Biochemist: The surface our binder covers on this cyclic phosphodiesterase from grasses is a groove built from loops and strands, mixing aromatic, polar and charged residues. The enzyme family is known for a pair of catalytic histidines. Here are the two chains.

Target, cyclic phosphodiesterase: MEPLDQSPEEAYSVWALPPEPVRGRLRRLMAGLCAVHGGPVFEPHVTVVGAVRLRRSAAIEALRAASAGVRPYTVRVTGGSGFYNRGCLVLEPTPEVISASDHCCSHFGYQRSTSYKPHLSLTYGDRAEEREAALRKKVEELDEDIRGLQFEISELALYTTEPGDVESWQLVEAYQLTTAEE

Starting binder, 65 residues: GITAEELVEDVRWEPELMAFIAKKLGVDPSKETLSIKKLSEDEVEFIIEDKKTGEIKKIKQKLEN

The two are predicted to dock like this:
Amino acid sequence: MEPLDQSPEEAYSVWALPPEPVRGRLRRLMAGLCAVHGGPVFEPHVTVVGAVRLRRSAAIEALRAASAGVRPYTVRVTGGSGFYNRGCLVLEPTPEVISASDHCCSHFGYQRSTSYKPHLSLTYGDRAEEREAALRKKVEELDEDIRGLQFEISELALYTTEPGDVESWQLVEAYQLTTAEE
Amino acid sequence: GITAEELVEDVRWEPELMAFIAKKLGVDPSKETLSIKKLSEDEVEFIIEDKKTGEIKKIKQKLEN
């Protein structure tokens, strides 16, 4: 029987990738958290489109088309004690950040059921209040200047992101964002 | 608290969260698949399927504050 009766589509996510040296800095932060608190390890990223099941060629084309309509934009970690929530750095929801995600979601046929909360995942695990407080404190210890960290997004990437199978996640394709003509 | 809608959306936006859930449920991704669906505003269902046998287990989870 042809594989059409199986689930031939795969889960893909669109990630905005922090540039170097920010990406390396975030990798070190995440490794430090993992060494103390465990959890899966993955590439530092800002999720632009949540996981969508598509065939590979359709996902690559959707990212190519979406990326052509997105200009480089700035991301900033929120200041104050609100910078960390539920394993993530909380990012300022500026109009540019929101519209980049909205634009890409439309190209992927993704319709949000809740409002977009821009974030950069650091670690995942039990969300018990004591663990969250310890993680927040540890983030501050590992990177005292994390609040207000700002960087430019100039690259969108397509990753396979089968839920629950972090070791299988792979970069599929990435596109550089370009400024509008003069 | 989290609603069932929010948790299902969270898994799509943070698929890493499902890796933690799989570990808590004892799911081995090499042998089983794990999915989630909303049952009501405050209840979800985890669906665990054995890749070899097709056997399905379902676990209902009530969400609280």

How does the binder sit?

Structural biologist: Two helices do most of the work. On helix 1, the binder's W13 is buried among the target's T47, V48, V49, G50, C105, Y110, R112 and Y116. E5 and E9 reach S113, and R12 meets A51 and Y110. After a short turn, helix 2 brings E16 to F42, Y124 and W169, and M18 to P163 and G164. Keep in mind that both the structures and the binding outcomes are computed, from scored models of the interface, and not measured.

Biochemist: The first candidate is R12V. R12, on helix 1, pairs backbone to backbone with the target's A51, adds a side-chain hydrogen bond to A51's backbone, and lies against Y110. What does valine do?

Structural biologist: It is expected to be a much weaker binder. The model can't place the edited binder with confidence, so there are no new contacts to read. Valine is shorter and can't hydrogen-bond through its side chain, which probably costs the reach toward Y110. The starting design remains the best so far.

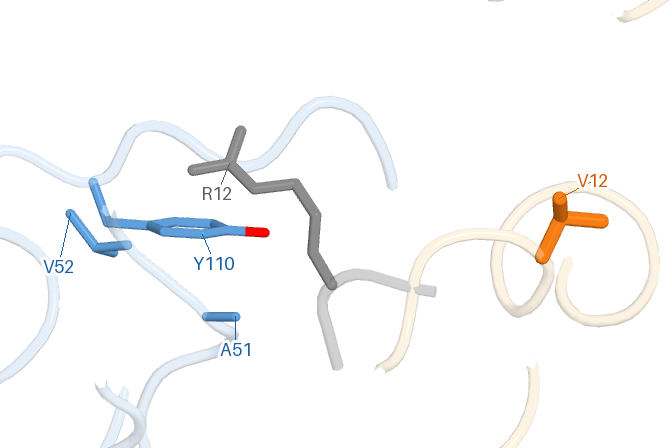
R12V laid onto the earlier design's pose, with the old side chain in gray, the new one in orange and the target's A51, V52 and Y110 in blue. Each close-up shows one of several predicted models, with close polar atoms joined by dashes; the description keeps to bonds found in a majority of the models.

Biochemist: Next is M18I, on helix 2. M18 rests on the target's P163 and G164, and isoleucine is also greasy.

Structural biologist: Even so, the prediction is a large loss, again without a trustworthy pose. Hydrophobicity alone doesn't seem to be enough. Isoleucine is branched close to the backbone, and methionine's slimmer chain may fit better here. The start stays in place.

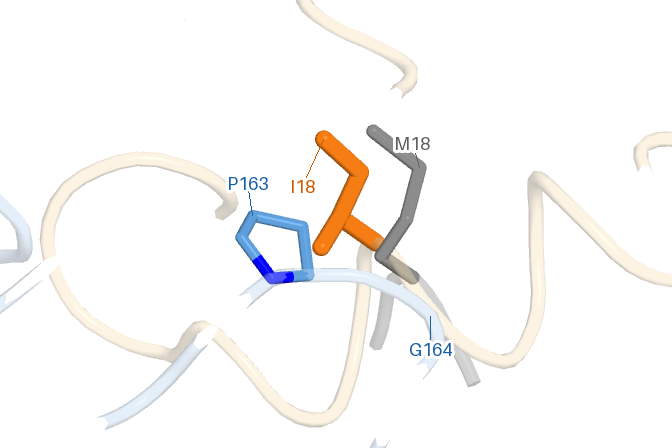
M18I beside the target's P163 and G164.

Biochemist: Now a pair, E5K/M18Y. E5 sits near the start of helix 1 against the target's S113, and M18 is on P163 and G164 as before.

Structural biologist: This candidate comes out far behind in the prediction, and its binding mode is unresolved. One edit reverses a charge and the other adds a bulky ring, but the pair can't tell us which does the harm. Nothing is carried forward.

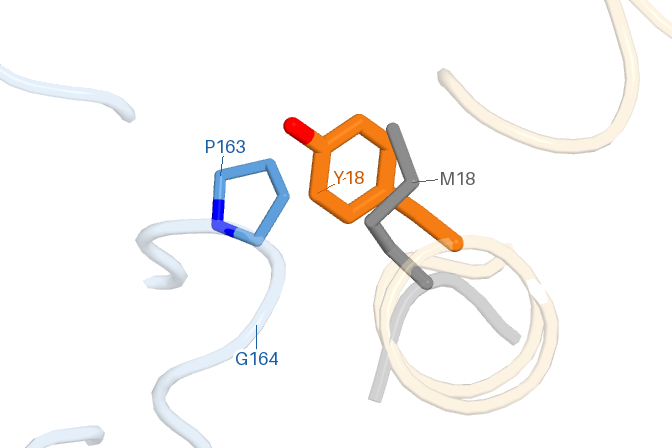
M18Y, from the E5K/M18Y candidate, beside the target's P163 and G164.

Biochemist: The next pair is W13L/M18V. W13 has the broad set of contacts you listed, plus hydrogen bonds to T47 and Y110. M18 keeps its place by P163 and G164.

Structural biologist: It is predicted to bind far more weakly, with no reliable placement. Leucine is smaller than tryptophan and has no side-chain hydrogen bond to offer, so a loss at W13 would make sense. M18V changes too, though, so the blame can't be assigned. The start is still the best design so far.

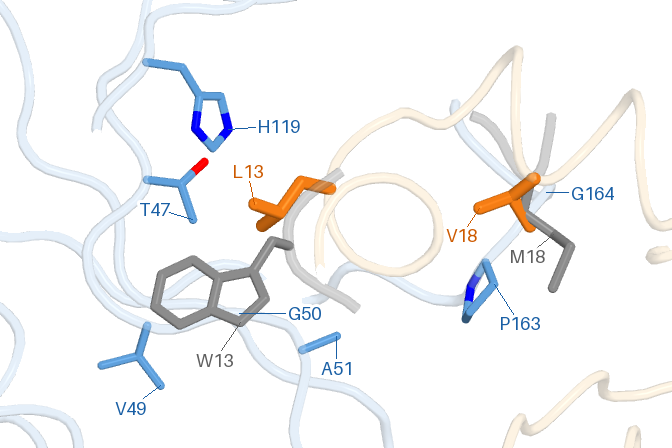
W13L and M18V, with the target's T47, V49, G50, A51, H119, P163 and G164.

Biochemist: Then E5M/E14T. E5 touches S113. E14, in the turn between the helices, contacts the target's H119 and Y124, hydrogen-bonds to Y124 and forms a salt bridge with R127.

Structural biologist: Another large predicted loss, and the model doesn't commit to a pose. Both edits remove a negative charge, but with two changes at once and no dependable contacts, the cause stays open. We keep the start.

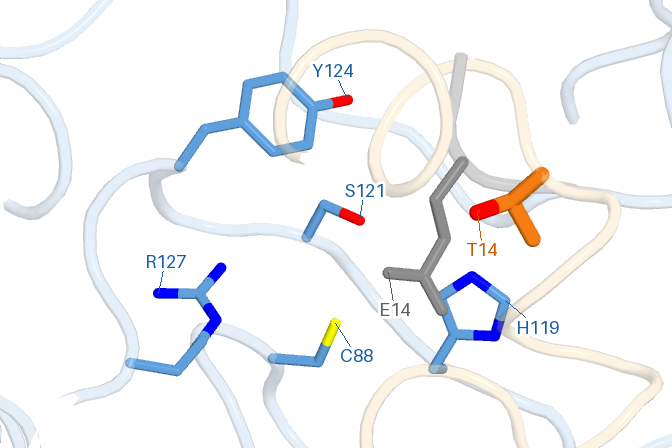
E14T, from the E5M/E14T candidate, near the target's C88, H119, S121, Y124 and R127.

Biochemist: E5N takes position 5 alone. The glutamate's contact is S113, and asparagine is shorter and uncharged.

Structural biologist: The prediction hardly moves. N5 makes only marginal contact with S113, while F20 on helix 2 picks up contact with the target's Y124. Position 5 lies at the edge of the interface, so a shorter polar side chain may cost little. With no gain, E5 stays.

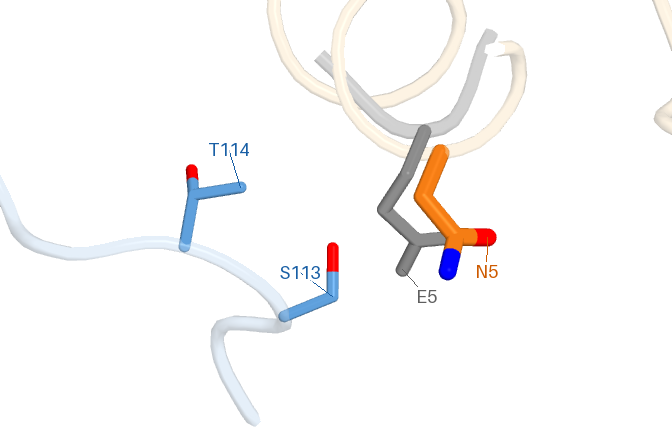
E5N near the target's S113 and T114.

Biochemist: And E5G, which strips that same side chain away from S113 altogether?

Structural biologist: That one is expected to be a much weaker binder, and no pose can be trusted. Since N5 nearly loses the S113 contact without penalty, the contact alone doesn't explain this. Glycine is flexible and tends to loosen helices, which is a plausible reason. E5 stays.

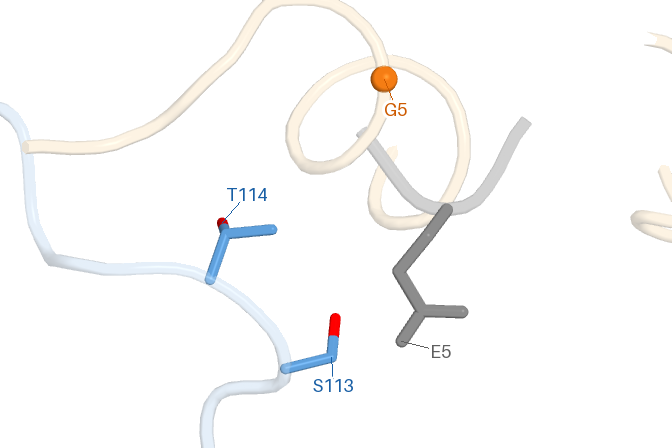
E5G laid onto the earlier design's pose, near the target's S113 and T114.

Biochemist: E14N returns to the turn by itself. It would replace the glutamate that contacts H119 and Y124 and pairs with R127.

Structural biologist: It comes out ahead in the prediction, a plain gain. N14 gives up Y124 and the R127 salt bridge, and instead contacts H119 and hydrogen-bonds to it. R12's side-chain hydrogen bond to A51's backbone also disappears. Asparagine is small, polar and neutral, which may suit the spot beside the histidine. E14N is carried forward as the best design so far.

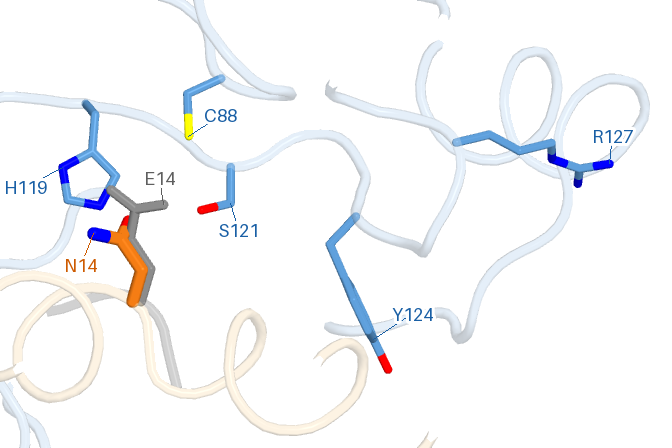
E14N near the target's C88, H119, S121, Y124 and R127.

Biochemist: On that background comes R12Q/M18Y. R12 now has its backbone pairing with A51 and its contact with Y110, and M18 is on P163 and G164.

Structural biologist: A large predicted loss, this time with a pose to inspect. Q12 keeps the backbone pairing and adds a side-chain hydrogen bond to A51's backbone, but leaves Y110. Y18 touches P163 and not G164. E9 gains a hydrogen bond to T114, while W13 loses its own to Y110, P15 loses P163 and A19 loses G164. The bulky ring may disturb helix 2, but the two edits can't be separated. The N14 design stays.

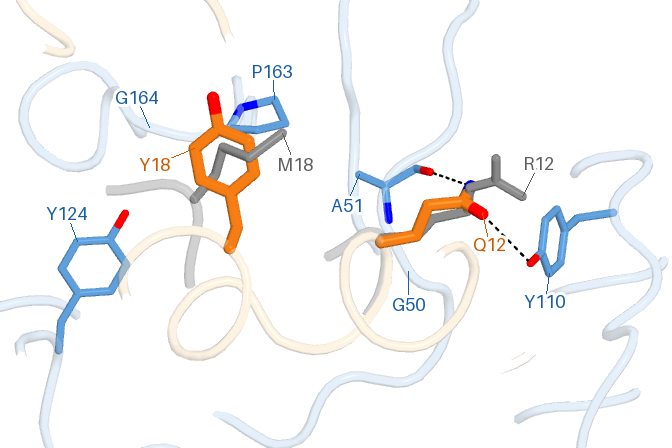
R12Q and M18Y, with the target's G50, A51, Y110, Y124, P163 and G164.

Biochemist: L34W moves to the first strand, where L34 only grazes the target's P163.

Structural biologist: It is predicted to bind far more weakly, and the model loses its confident placement. The old contact was too slight to account for that. Tryptophan is much larger than leucine, so crowding is a fair guess, no more. The N14 design stays.

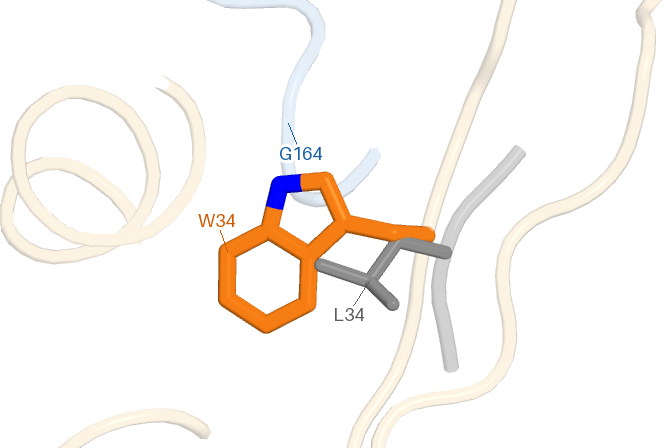
L34W near the target's G164.

Biochemist: M18E puts a charge where methionine lies on P163 and G164.

Structural biologist: It falls far behind in the prediction, with no settled pose. A charged side chain gains little from lying against proline and glycine, which is the likely problem. M18 is kept.

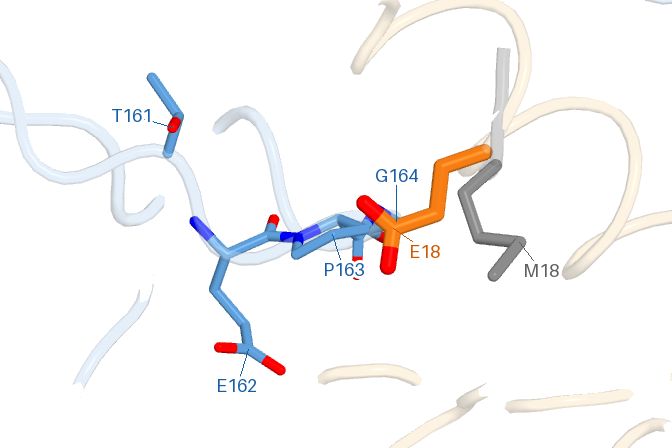
M18E laid onto the earlier design's pose, near the target's T161, E162, P163 and G164.

Biochemist: What about M18W, a large aromatic over the same P163 and G164?

Structural biologist: Again a large predicted loss. W18 still covers P163 but not G164. W13 gains a backbone hydrogen bond to T47 and A19 reaches W169, while P15 loses P163 and A19 loses G164. Tryptophan's size probably shifts the neighbors. M18 is kept once more.

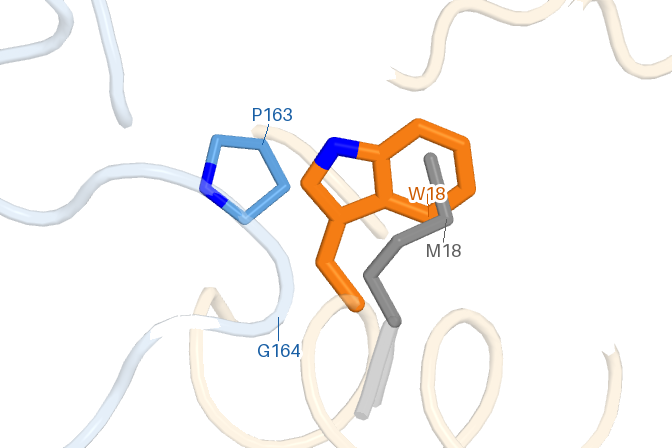
M18W beside the target's P163 and G164.

Biochemist: E16M is further back on helix 2. In the best design so far, E16 hydrogen-bonds to the target's S121 and lies against Y124 and W169.

Structural biologist: It is expected to be a weaker binder, a plain loss. M16 actually spreads over more of the target, touching F42, Y124, V166 and W169, but the hydrogen bond to S121 is gone and P15 leaves P163. Losing the polar, charged group appears to outweigh the added greasy contact. E16 stays.

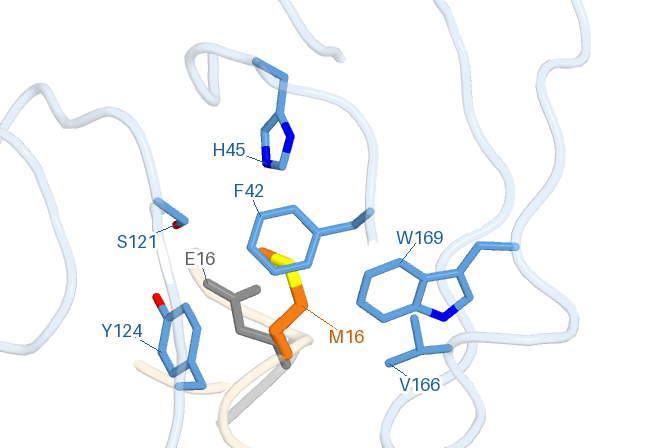
E16M among the target's F42, H45, S121, Y124, V166 and W169.

Biochemist: E16K keeps a polar, charged group there but flips its sign, against the same S121, Y124 and W169.

Structural biologist: This is a large predicted loss. K16 keeps a hydrogen bond to S121 and touches F42, S121, T123 and Y124, but gives up W169, and F20 loses G125. So the S121 bond isn't sufficient. Since both replacements remove the negative charge, that charge may be what matters. E16 stays.

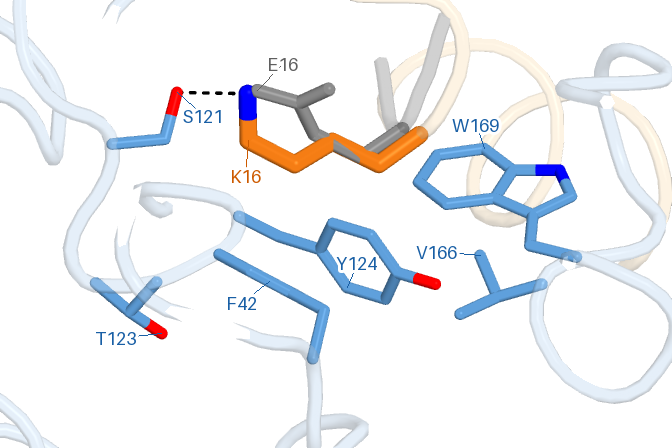
E16K among the target's F42, S121, T123, Y124, V166 and W169.

Biochemist: E5Q/F20L pairs the two ends. E5 now hydrogen-bonds to S113, and F20 lies on the target's G125 and D126.

Structural biologist: The prediction is essentially level. Q5 keeps both the contact and the hydrogen bond to S113, as a neutral side chain of similar size can. L20 only skims G125 and D126, apparently at little cost. Neither edit is carried forward.

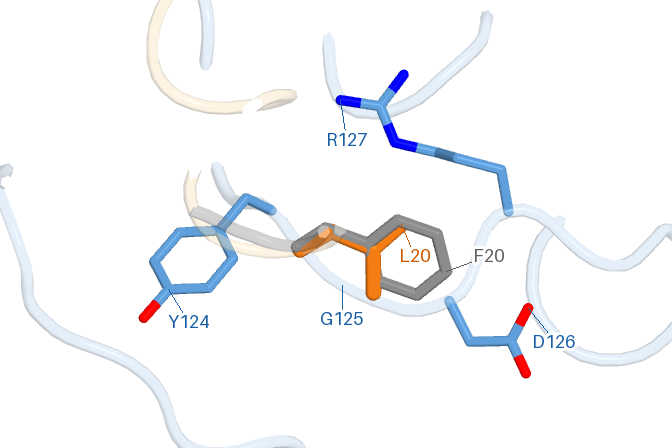
F20L, from the E5Q/F20L candidate, near the target's Y124, G125, D126 and R127.

Biochemist: P15G opens helix 2 with glycine. P15 touches the target's T161, P163 and W169.

Structural biologist: It is predicted to bind more tightly, a plain gain, though the contacts don't readily explain it. G15 merely brushes G164 and W169, and F20 loses G125. W13 does gain a backbone hydrogen bond to T47, and glycine's flexibility may help there. The design with N14 and G15 becomes the best so far.

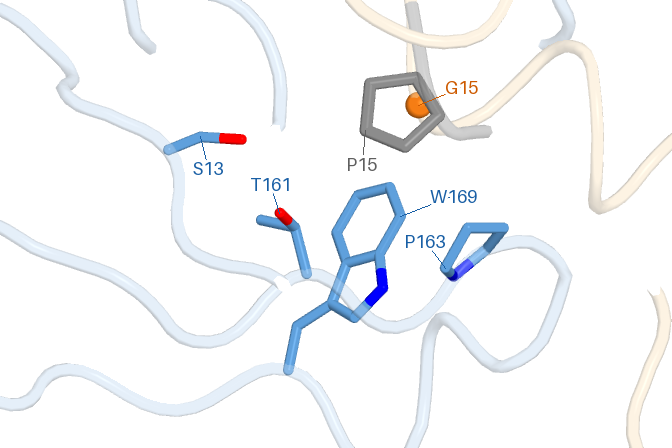
P15G near the target's S13, T161, P163 and W169.

Biochemist: G15P/L17Y puts the proline back and changes its neighbor. G15 has only those slight contacts, and L17 touches the target's G125.

Structural biologist: This candidate comes out ahead, another plain predicted gain. P15 lies on P163 and W169 and pairs backbone to backbone with G164. Y17 moves to R127, where a larger aromatic side chain can cover more of the arginine. V11 reaches P163, W13 adds H119 and E16 touches W169, while W13's backbone bond to T47 and F20's contact with Y124 are lost. Both edits are carried forward.

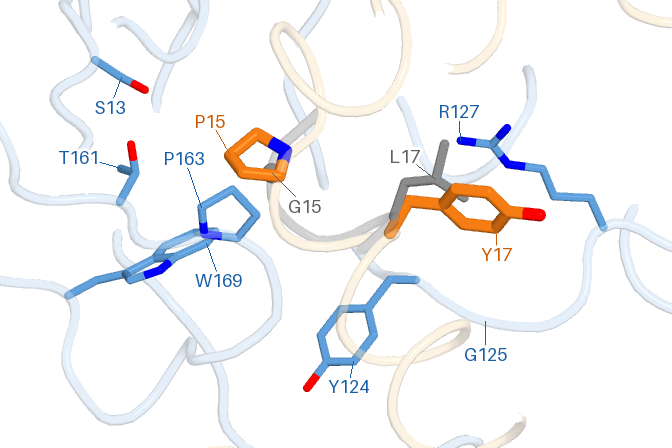
G15P and L17Y, with the target's S13, Y124, G125, R127, T161, P163 and W169.

Biochemist: So where does the series end up?

Structural biologist: With that design, the overall best. It differs from the start only by E14N and L17Y, and the predicted gain over the start is large.

Final binder: GITAEELVEDVRWNPEYMAFIAKKLGVDPSKETLSIKKLSEDEVEFIIEDKKTGEIKKIKQKLEN

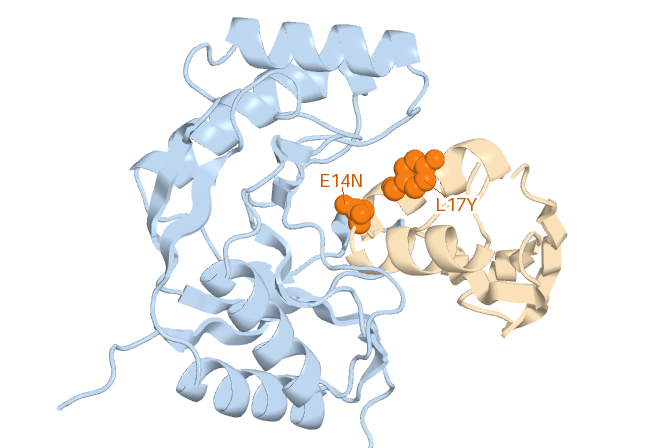
The whole final complex, with the target in pale blue, the binder in pale orange and the side chains that differ from the start as orange spheres.

Biochemist: What does this target want from a binder, then?

Structural biologist: The predictions favor a large aromatic at 13, the hub of the modelled interface, though leucine was tried there only alongside M18V. At 12 they favor arginine: valine alone loses badly, and glutamine does so together with M18Y. Position 18, over P163 and G164, wants methionine. Isoleucine, glutamate and tryptophan each fail alone, so avoid branching, charge and bulk there.

At 16, keep the acid near S121 and W169; neither a greasy nor a positive replacement holds up. At 14, a small neutral amide beside H119 is favored over glutamate, while threonine is unresolved because it came with E5M. At 17, tyrosine near R127 looks favorable. It was tried only with G15P, but the final design differs from the earlier N14 design by Y17 alone, and two successive predicted gains separate them. Position 15 is less clear, since glycine helps beside L17 and proline works beside Y17.

The edge is more forgiving. Position 5 accepts asparagine, and glutamine with F20L changes little, but glycine there is best avoided, as is tryptophan at 34.